# Shaping a minibinder against a RusA family nuclease

The target was a RusA family crossover junction endodeoxyribonuclease from Holdemanella biformis. Its binding site comprised the face of a helix, a neighboring extended loop and several outlying residues.

Target sequence: MRYQFVVPGEPGSKGRPRFSNRGKYVSVHTPPKTVEYENLVRLSFMEQCGTPSMLEGSLEVKIFAYFSPPKNVSKVKLNKMLANEIQPQKKPDSDNIAKVVLDSLNKVAFEDDKQVSDLHVFKRYAQKPCVMVVINEIEPEEE

Starting minibinder, 83 residues: NEKLRKQLQAAVQAAVQEKKDSDDDDDVTEFLYNEDGNLIMVKIKSDGKLRLATASYKDPRKFVRVESDNYDEAIDLFVELAQ

In silico complex, binder last:
């Protein structure tokens, strides 16, 4: 069993949803910013992966955190960033990204993140910032 | 809930207008928070269908997703199911 989904926006800390102010349309209850990102992770998972069957086995999780390149870099440096020759060296840190993603998925994609035996976090640049998450059940040895 | 319905109608109208103003065939996605603090996604897909989705932050497995060509039906059904 495998789930894959994309969380829109910059990784981890400013992933606030885009609000439309054109119709003066603002929520009465806005949660704290950390809860906002966790809600976005959970909703992205549920919306993209359909009916939520919780994964029960040992899990491999890959997290690809895509950051926007700086606005004022040369074309040469930009191309290197987009080709993964230069990696992001800015917050949030890889362990913080993993923590918020896994915390968001507890009791949703899997019962407990102790099921995750293999965890990979990759910080990369991309034109469209997002966090891509891939969750695989590790198939037990047959027989 | 008439308040949620009006919020959704306004968000859908904004997303429809944004999609018309864009040369892009990509989905248009808007987010809002309801009175209970739950995040609601409003998406106009590239195929023209409206998708509405929410999950309770207190019980995220309480999930509602509605998708339809008929926007008023989608909003009505979503409001009924999200209660």
């Amino acid at each position: 069993m495998r789930y894959q989904f994309v969380v829109p926006g910059e990784p981890g800390s400013k992933g606030r949803p885009r609000f439309s102010n054109r119709g003066k349309y603002v929520s009465v209850h806005t949660p704290p910013k950390t809860v906002e990102y966790e809600n976005l992770v959970r909703l992205s998972f549920m919306e993209q992966c359909g009916t939520p069957s919780m994964l029960e086995g040992s899990l491999e999780v890959k997290i690809f955190a895509y950051f926007s390149p700086p606005k004022n870099v040369s074309k040469v440096k930009l191309n290197k960033m987009l080709a993964n020759e230069i990696q992001p060296q800015k917050k949030p840190d890889s362990d913080n990204i993993a923590k918020v993603v896994l915390d968001s998925l507890n009791k949703v994609a899997f019962e407990d993140d102790k099921q995750v035996s293999d965890l990979h976090v990759f910080k990369r640049y991309a034109q469209k910032p997002c966090v891509m998450v891939v969750i695989n059940e590790i198939e037990p040895e047959e027989e | 809930n008439e308040k949620l319905r009006k919020q959704l109608q306004a968000a859908v109208q904004a997303a429809v207008q944004e999609k018309k103003d864009s040369d892009d065939d990509d989905d248009v996605t808007e987010f809002l928070y309801n009175e209970d603090g739950n995040l609601i996604m409003v998406k106009i897909k590239s195929d023209g269908k409206l998708r509405l989705a929410t999950a309770s932050y207190k019980d995220p497995r309480k999930f509602v997703r509605v998708e339809s060509d008929n926007y008023d039906e989608a909003i009505d059904l979503f409001v009924e199911l999200a209660q």

At the start, the binder's sheet lay against the target helix bearing N39, L40, L43, M46 and E47, while its first strand paired with the backbone of target R18. All structures and effects described here were computed, not measured experimentally. Each variant was made from, and compared with, the best design so far, called the working design.

## Design 1: R65Q

R65Q, in the binder's fourth strand, was predicted to improve binding and was kept. Arginine had hydrogen-bonded to the backbone of target E47, which glutamine only grazed. Binder F63, however, gained packing against target L43, suggesting that better hydrophobic contact outweighed the lost bond.

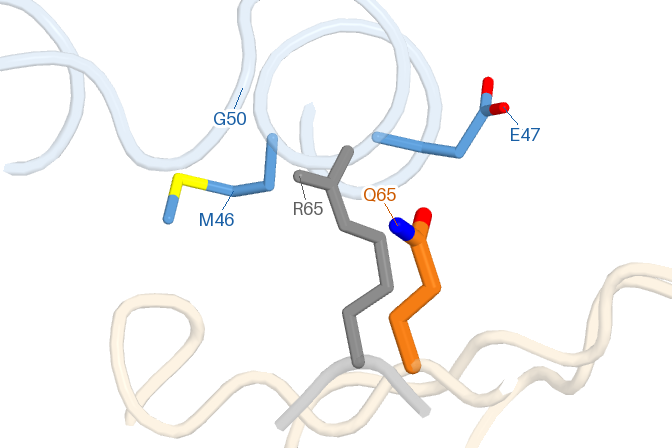
R65Q near target M46, E47 and G50, with the old side chain gray, the new one orange and target residues blue. Each close-up shows one of several predicted models, with close polar atoms joined by dashes; a bond that most other predictions lack is treated as absent in the text.

## Design 2: A53I

The third-strand mutation A53I was expected to reduce affinity sharply and was discarded. Alanine had lightly touched target L43 and E47, whereas the variant could not be placed reliably on the target. A branched side chain may have been too bulky here.

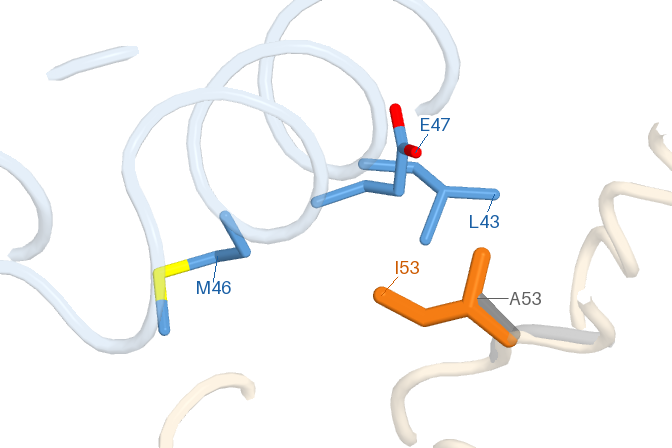
A53I laid onto the earlier design's pose, beside target L43, M46 and E47.

## Design 3: I40T and Y57F

Together, I40T in the second strand and Y57F in a loop were predicted to impair binding, and neither was retained. Binder residue 40 still skimmed target L43, and residue 57 still rested against target N39. Yet the binder shifted, losing salt bridges to target R18 and K128 and its backbone pairing with R18. Neither mutation could be blamed individually.

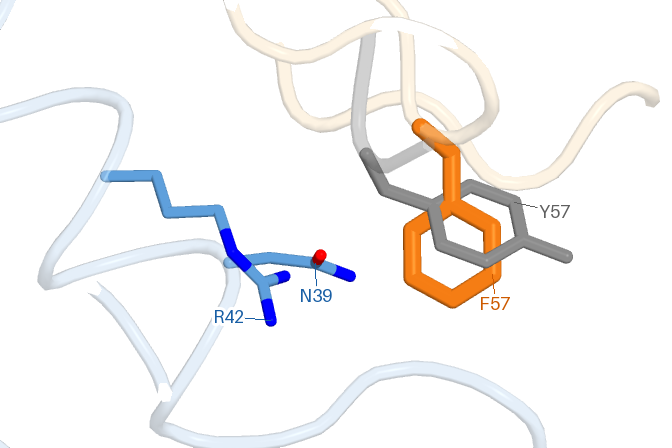
Y57F near target N39 and R42, with the old binder laid onto the new pose.

## Design 4: E18Y and Y57F

Pairing Y57F with E18Y, in the first helix, was expected to reduce affinity, so the working design stood. Binder F57 reached target V35 as well as N39, but uncharged tyrosine could not replace the salt bridge from binder E18 to target R18. The pose moved and backbone pairing with that arginine also disappeared, losses that probably outweighed the added packing.

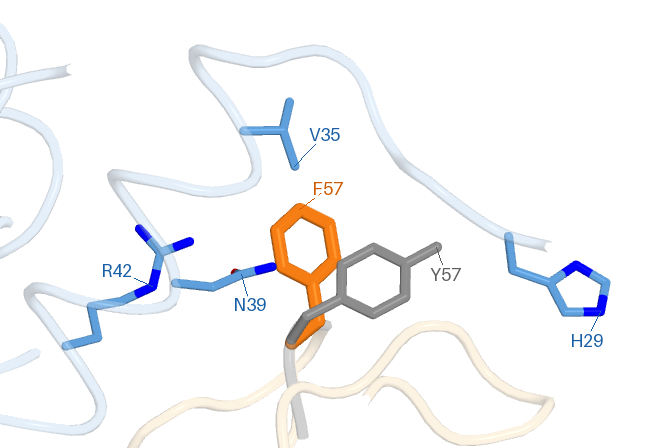
Y57F with target H29, V35, N39 and R42.

## Design 5: M41H

M41H, in the second strand, was predicted to impair binding and was dropped. Histidine preserved methionine's packing against target E47 and added a hydrogen bond to it. However, the binder moved and lost salt bridges to target R18 and K128, so the local gain apparently came at the expense of the wider fit.

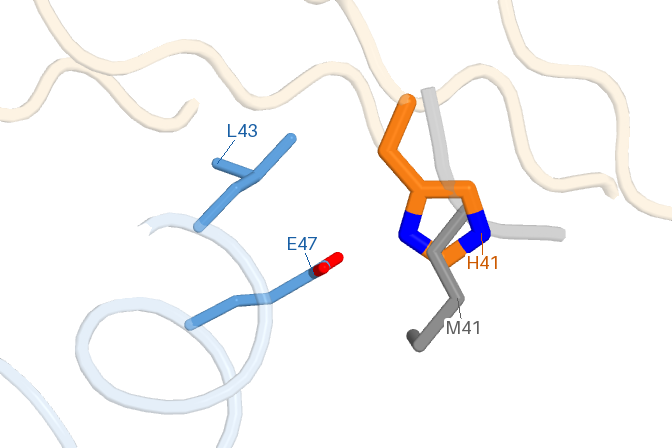
M41H beside target L43 and E47.

## Design 6: F31Y

In the first strand, F31Y was expected to enhance affinity, and it joined the working design. Like phenylalanine, tyrosine lay against target P8, P17 and L40, a nonpolar patch suited to an aromatic ring, and paired with the backbone of target R18. Packing against target F19 and a backbone bond to S20 were lost, so the contacts did not explain the gain.

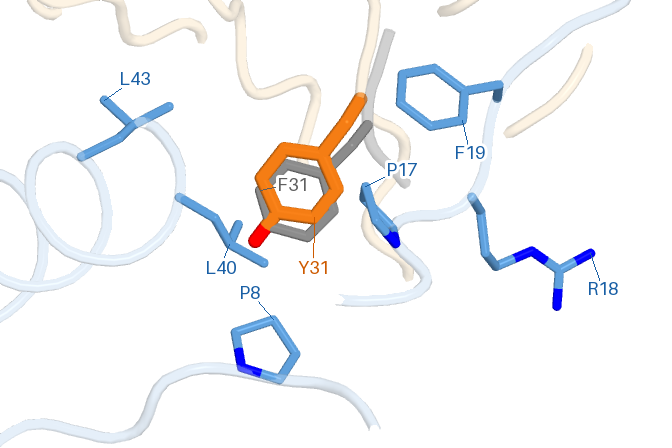
F31Y among target P8, P17, R18, F19 and L40.

## Design 7: Y31M

At the same position, Y31M was predicted to impair binding, and tyrosine stayed. Methionine retained the backbone bond to target R18, but the pose changed and packing against target P8, P17 and L40 vanished. A flexible chain seemed a poor substitute for a broad ring.

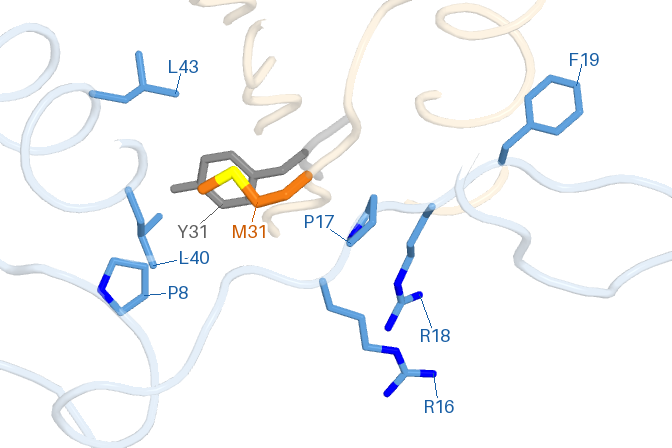
Y31M among target P8, P17, R18 and L40.

## Design 8: R61W

The loop mutation R61W was expected to reduce affinity greatly and was rejected. Arginine had hydrogen-bonded to the backbones of target P52 and V108 while lying against M54 and V108. In the shifted pose, tryptophan merely brushed target K107 and V108. Its rigid ring probably could not reproduce arginine's reach and array of hydrogen-bond donors.

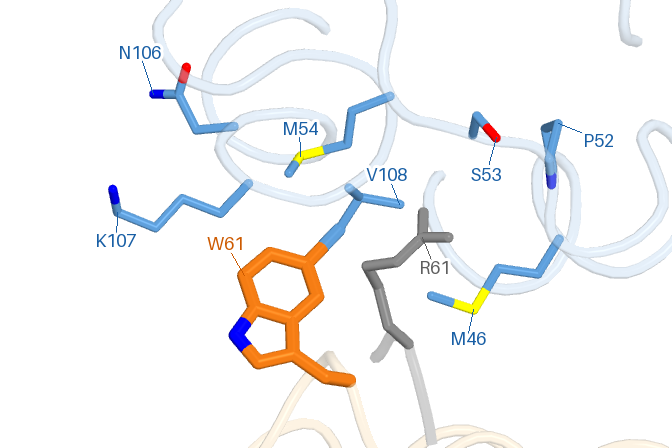
R61W near target P52, M54, K107 and V108.

## Design 9: N34V

N34V, in the first strand, was predicted to impair binding and was set aside. Neither residue held a consistent target contact in this comparison. The binder repositioned, and its G37 backbone gained a hydrogen bond to target N39, leaving the decline unexplained.

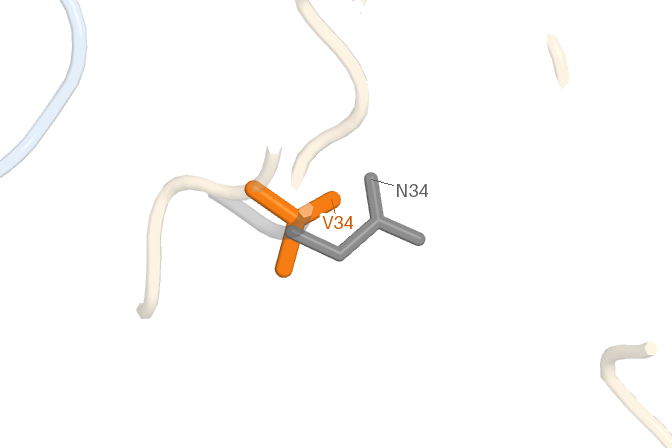
N34V with the old binder laid onto the new pose and no target residue close enough to draw.

## Design 10: E30W

The first-strand mutation E30W left predicted affinity about the same and was not adopted. Glutamate's salt bridge to target R18 disappeared, the pose shifted, and tryptophan found no lasting partner. That bridge therefore appeared dispensable.

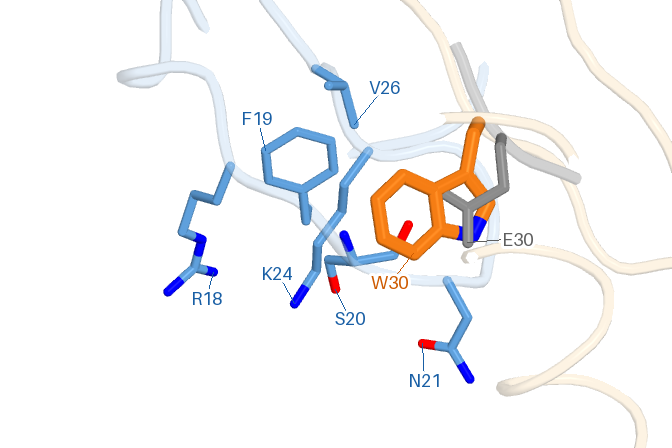
E30W near target R18, F19, S20 and V26.

## Design 11: A10I and L39E

Combining A10I in the first helix with L39E in the second strand was expected to reduce affinity severely, and both were discarded. Binder A10 had lacked a stable contact, whereas L39 had nestled against target N39, L40 and L43. The variant had no dependable pose. A charge on that largely hydrophobic surface was the likelier cause, although L39E was not tested alone.

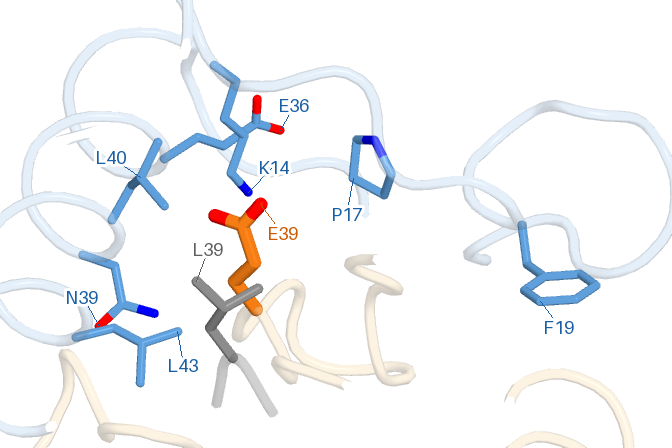
L39E with target P17, F19, N39, L40 and L43.

## Design 12: D26E and Y57H

The loop mutations D26E and Y57H were together predicted to improve binding, and both were carried forward. Binder D26 had made no persistent contact in the working design, but E26 formed a salt bridge with target K128, plausibly through its longer reach. Binder H57 only grazed target N39, much as tyrosine had. Elsewhere, binder Y31 regained backbone pairing with target S20, binder Y33 hydrogen-bonded to target N39, and binder L39 met target F19. The credit belonged to the pair.

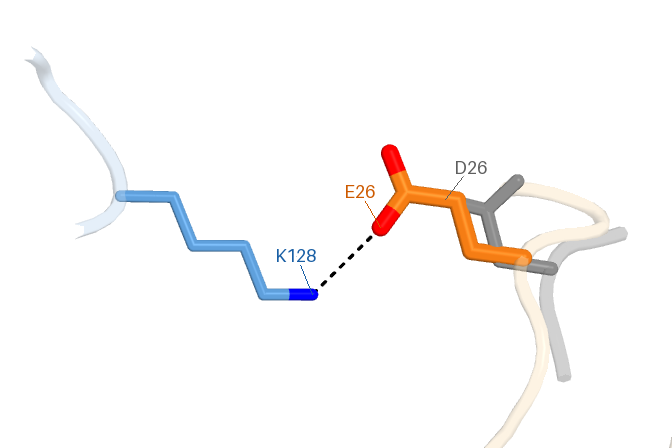
D26E beside target K128.

## Design 13: E30L and A53I

E30L and A53I, both in the sheet, were predicted to impair binding greatly and were rejected. Leucine exchanged glutamate's packing against target R18 for a glancing contact with F19. Isoleucine pressed against target L43 and E47, but the binder lost contacts elsewhere with target F19, S20 and E47. Given design 2, crowding by isoleucine was the likelier explanation.

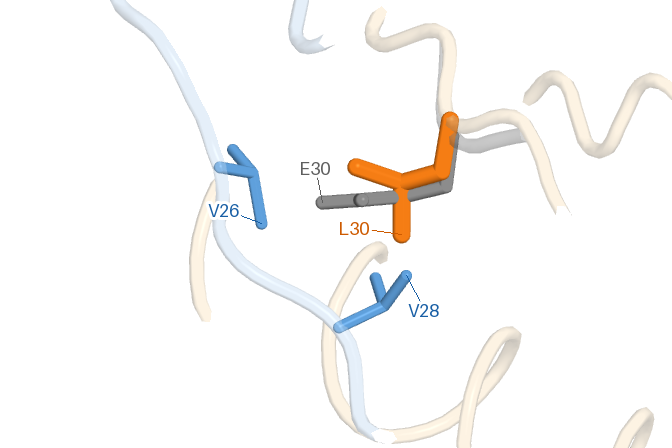
E30L near target V26 and V28, with the old binder laid onto the new pose.

## Design 14: E30V

With E30V alone, expected affinity was essentially unchanged, and glutamate remained. Valine leaned against target F19 instead of R18, while binder Y31 lost its bond to target S20 and binder L39 parted from target F19. These same losses had occurred in design 13, further implicating A53I there.

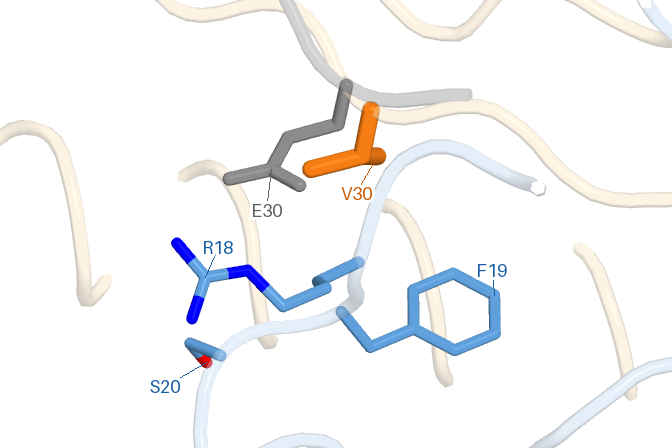
E30V beside target R18, F19 and S20.

## Design 15: A11L and M41R

A11L in the first helix, with M41R in the second strand, was expected to reduce affinity substantially, so neither was kept. Leucine lost alanine's faint contact with target S20. Arginine retained packing against target E47, adding a salt bridge to it and a hydrogen bond to target S44. Despite other new contacts, the displaced binder lost its salt bridge to target R18 and backbone pairing with R18 and S20. As with M41H, new polar bonds may have pulled it out of alignment, though A11L could have contributed.

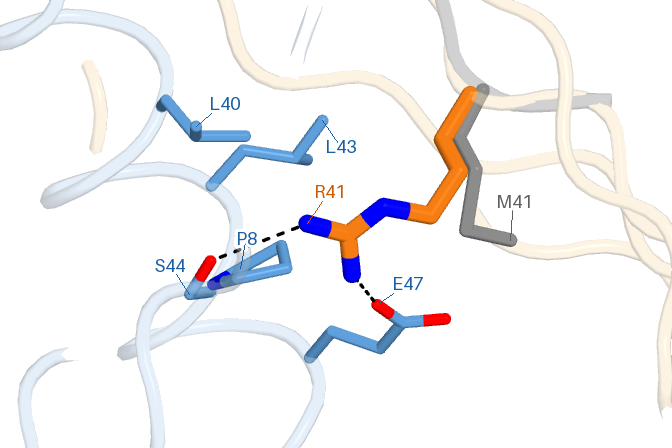
M41R near target L40, L43, S44 and E47, with the old binder laid onto the new pose.

## Design 16: Y31F and R61Y

The strand mutation Y31F and loop mutation R61Y were jointly predicted to impair binding severely, and the working design stood. Binder F31 still touched target P8 and L40 and reached R16, but lost P17, F19 and the backbone pairing. Binder Y61 replaced arginine's network with a hydrogen bond to the backbone of target K107. Designs 6 and 8 suggested that both mutations contributed.

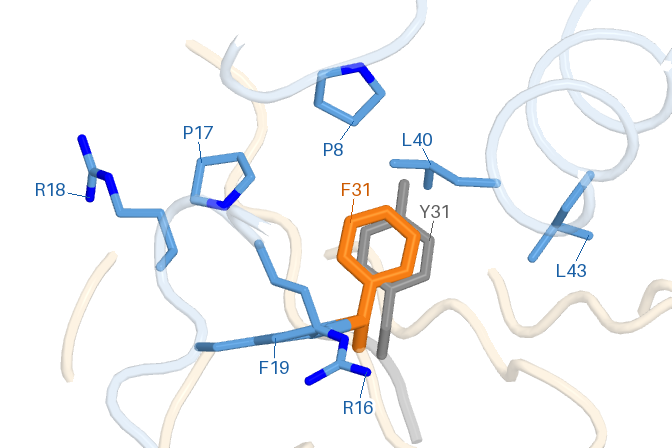
Y31F among target P8, R16, P17, R18, F19 and L40.

## What the target wants from a binder

The best variant was design 12, carrying D26E, F31Y, Y57H and R65Q. It had a confidently modelled interface and was predicted to bind far better than the start.

Final sequence: NEKLRKQLQAAVQAAVQEKKDSDDDEDVTEYLYNEDGNLIMVKIKSDGKLRLATASHKDPRKFVQVESDNYDEAIDLFVELAQ

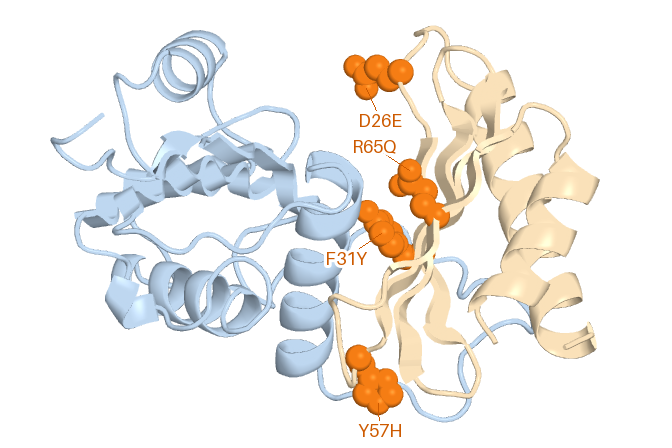
The whole final complex, with the target pale blue, the binder pale orange and side chains that differ from the start as orange spheres.

The predictions favored an aromatic residue, preferably tyrosine, at binder position 31, covering target P8, P17, F19 and L40 while its backbone paired with R18 and S20. Hydrophobic binder residues L39, M41 and F63 covered the target helix, and binder K43 and R51 formed salt bridges with target E47. At the edges, the favored design used arginine at 61 to grip the backbones of target P52 and V108, and glutamates at 18 and 26 to meet target R18 and K128. Glutamine was preferred to arginine at binder position 65, while E26 and H57 were supported only as a pair.

Binder position 30 tolerated tryptophan or valine. The predictions argued against isoleucine at 53, aromatic replacements at 61, valine at 34, polar substitutions at 41 and, less certainly, a negative charge at 39. Overall, they favored preserving the fit across the whole site over adding a local bond that displaced the binder.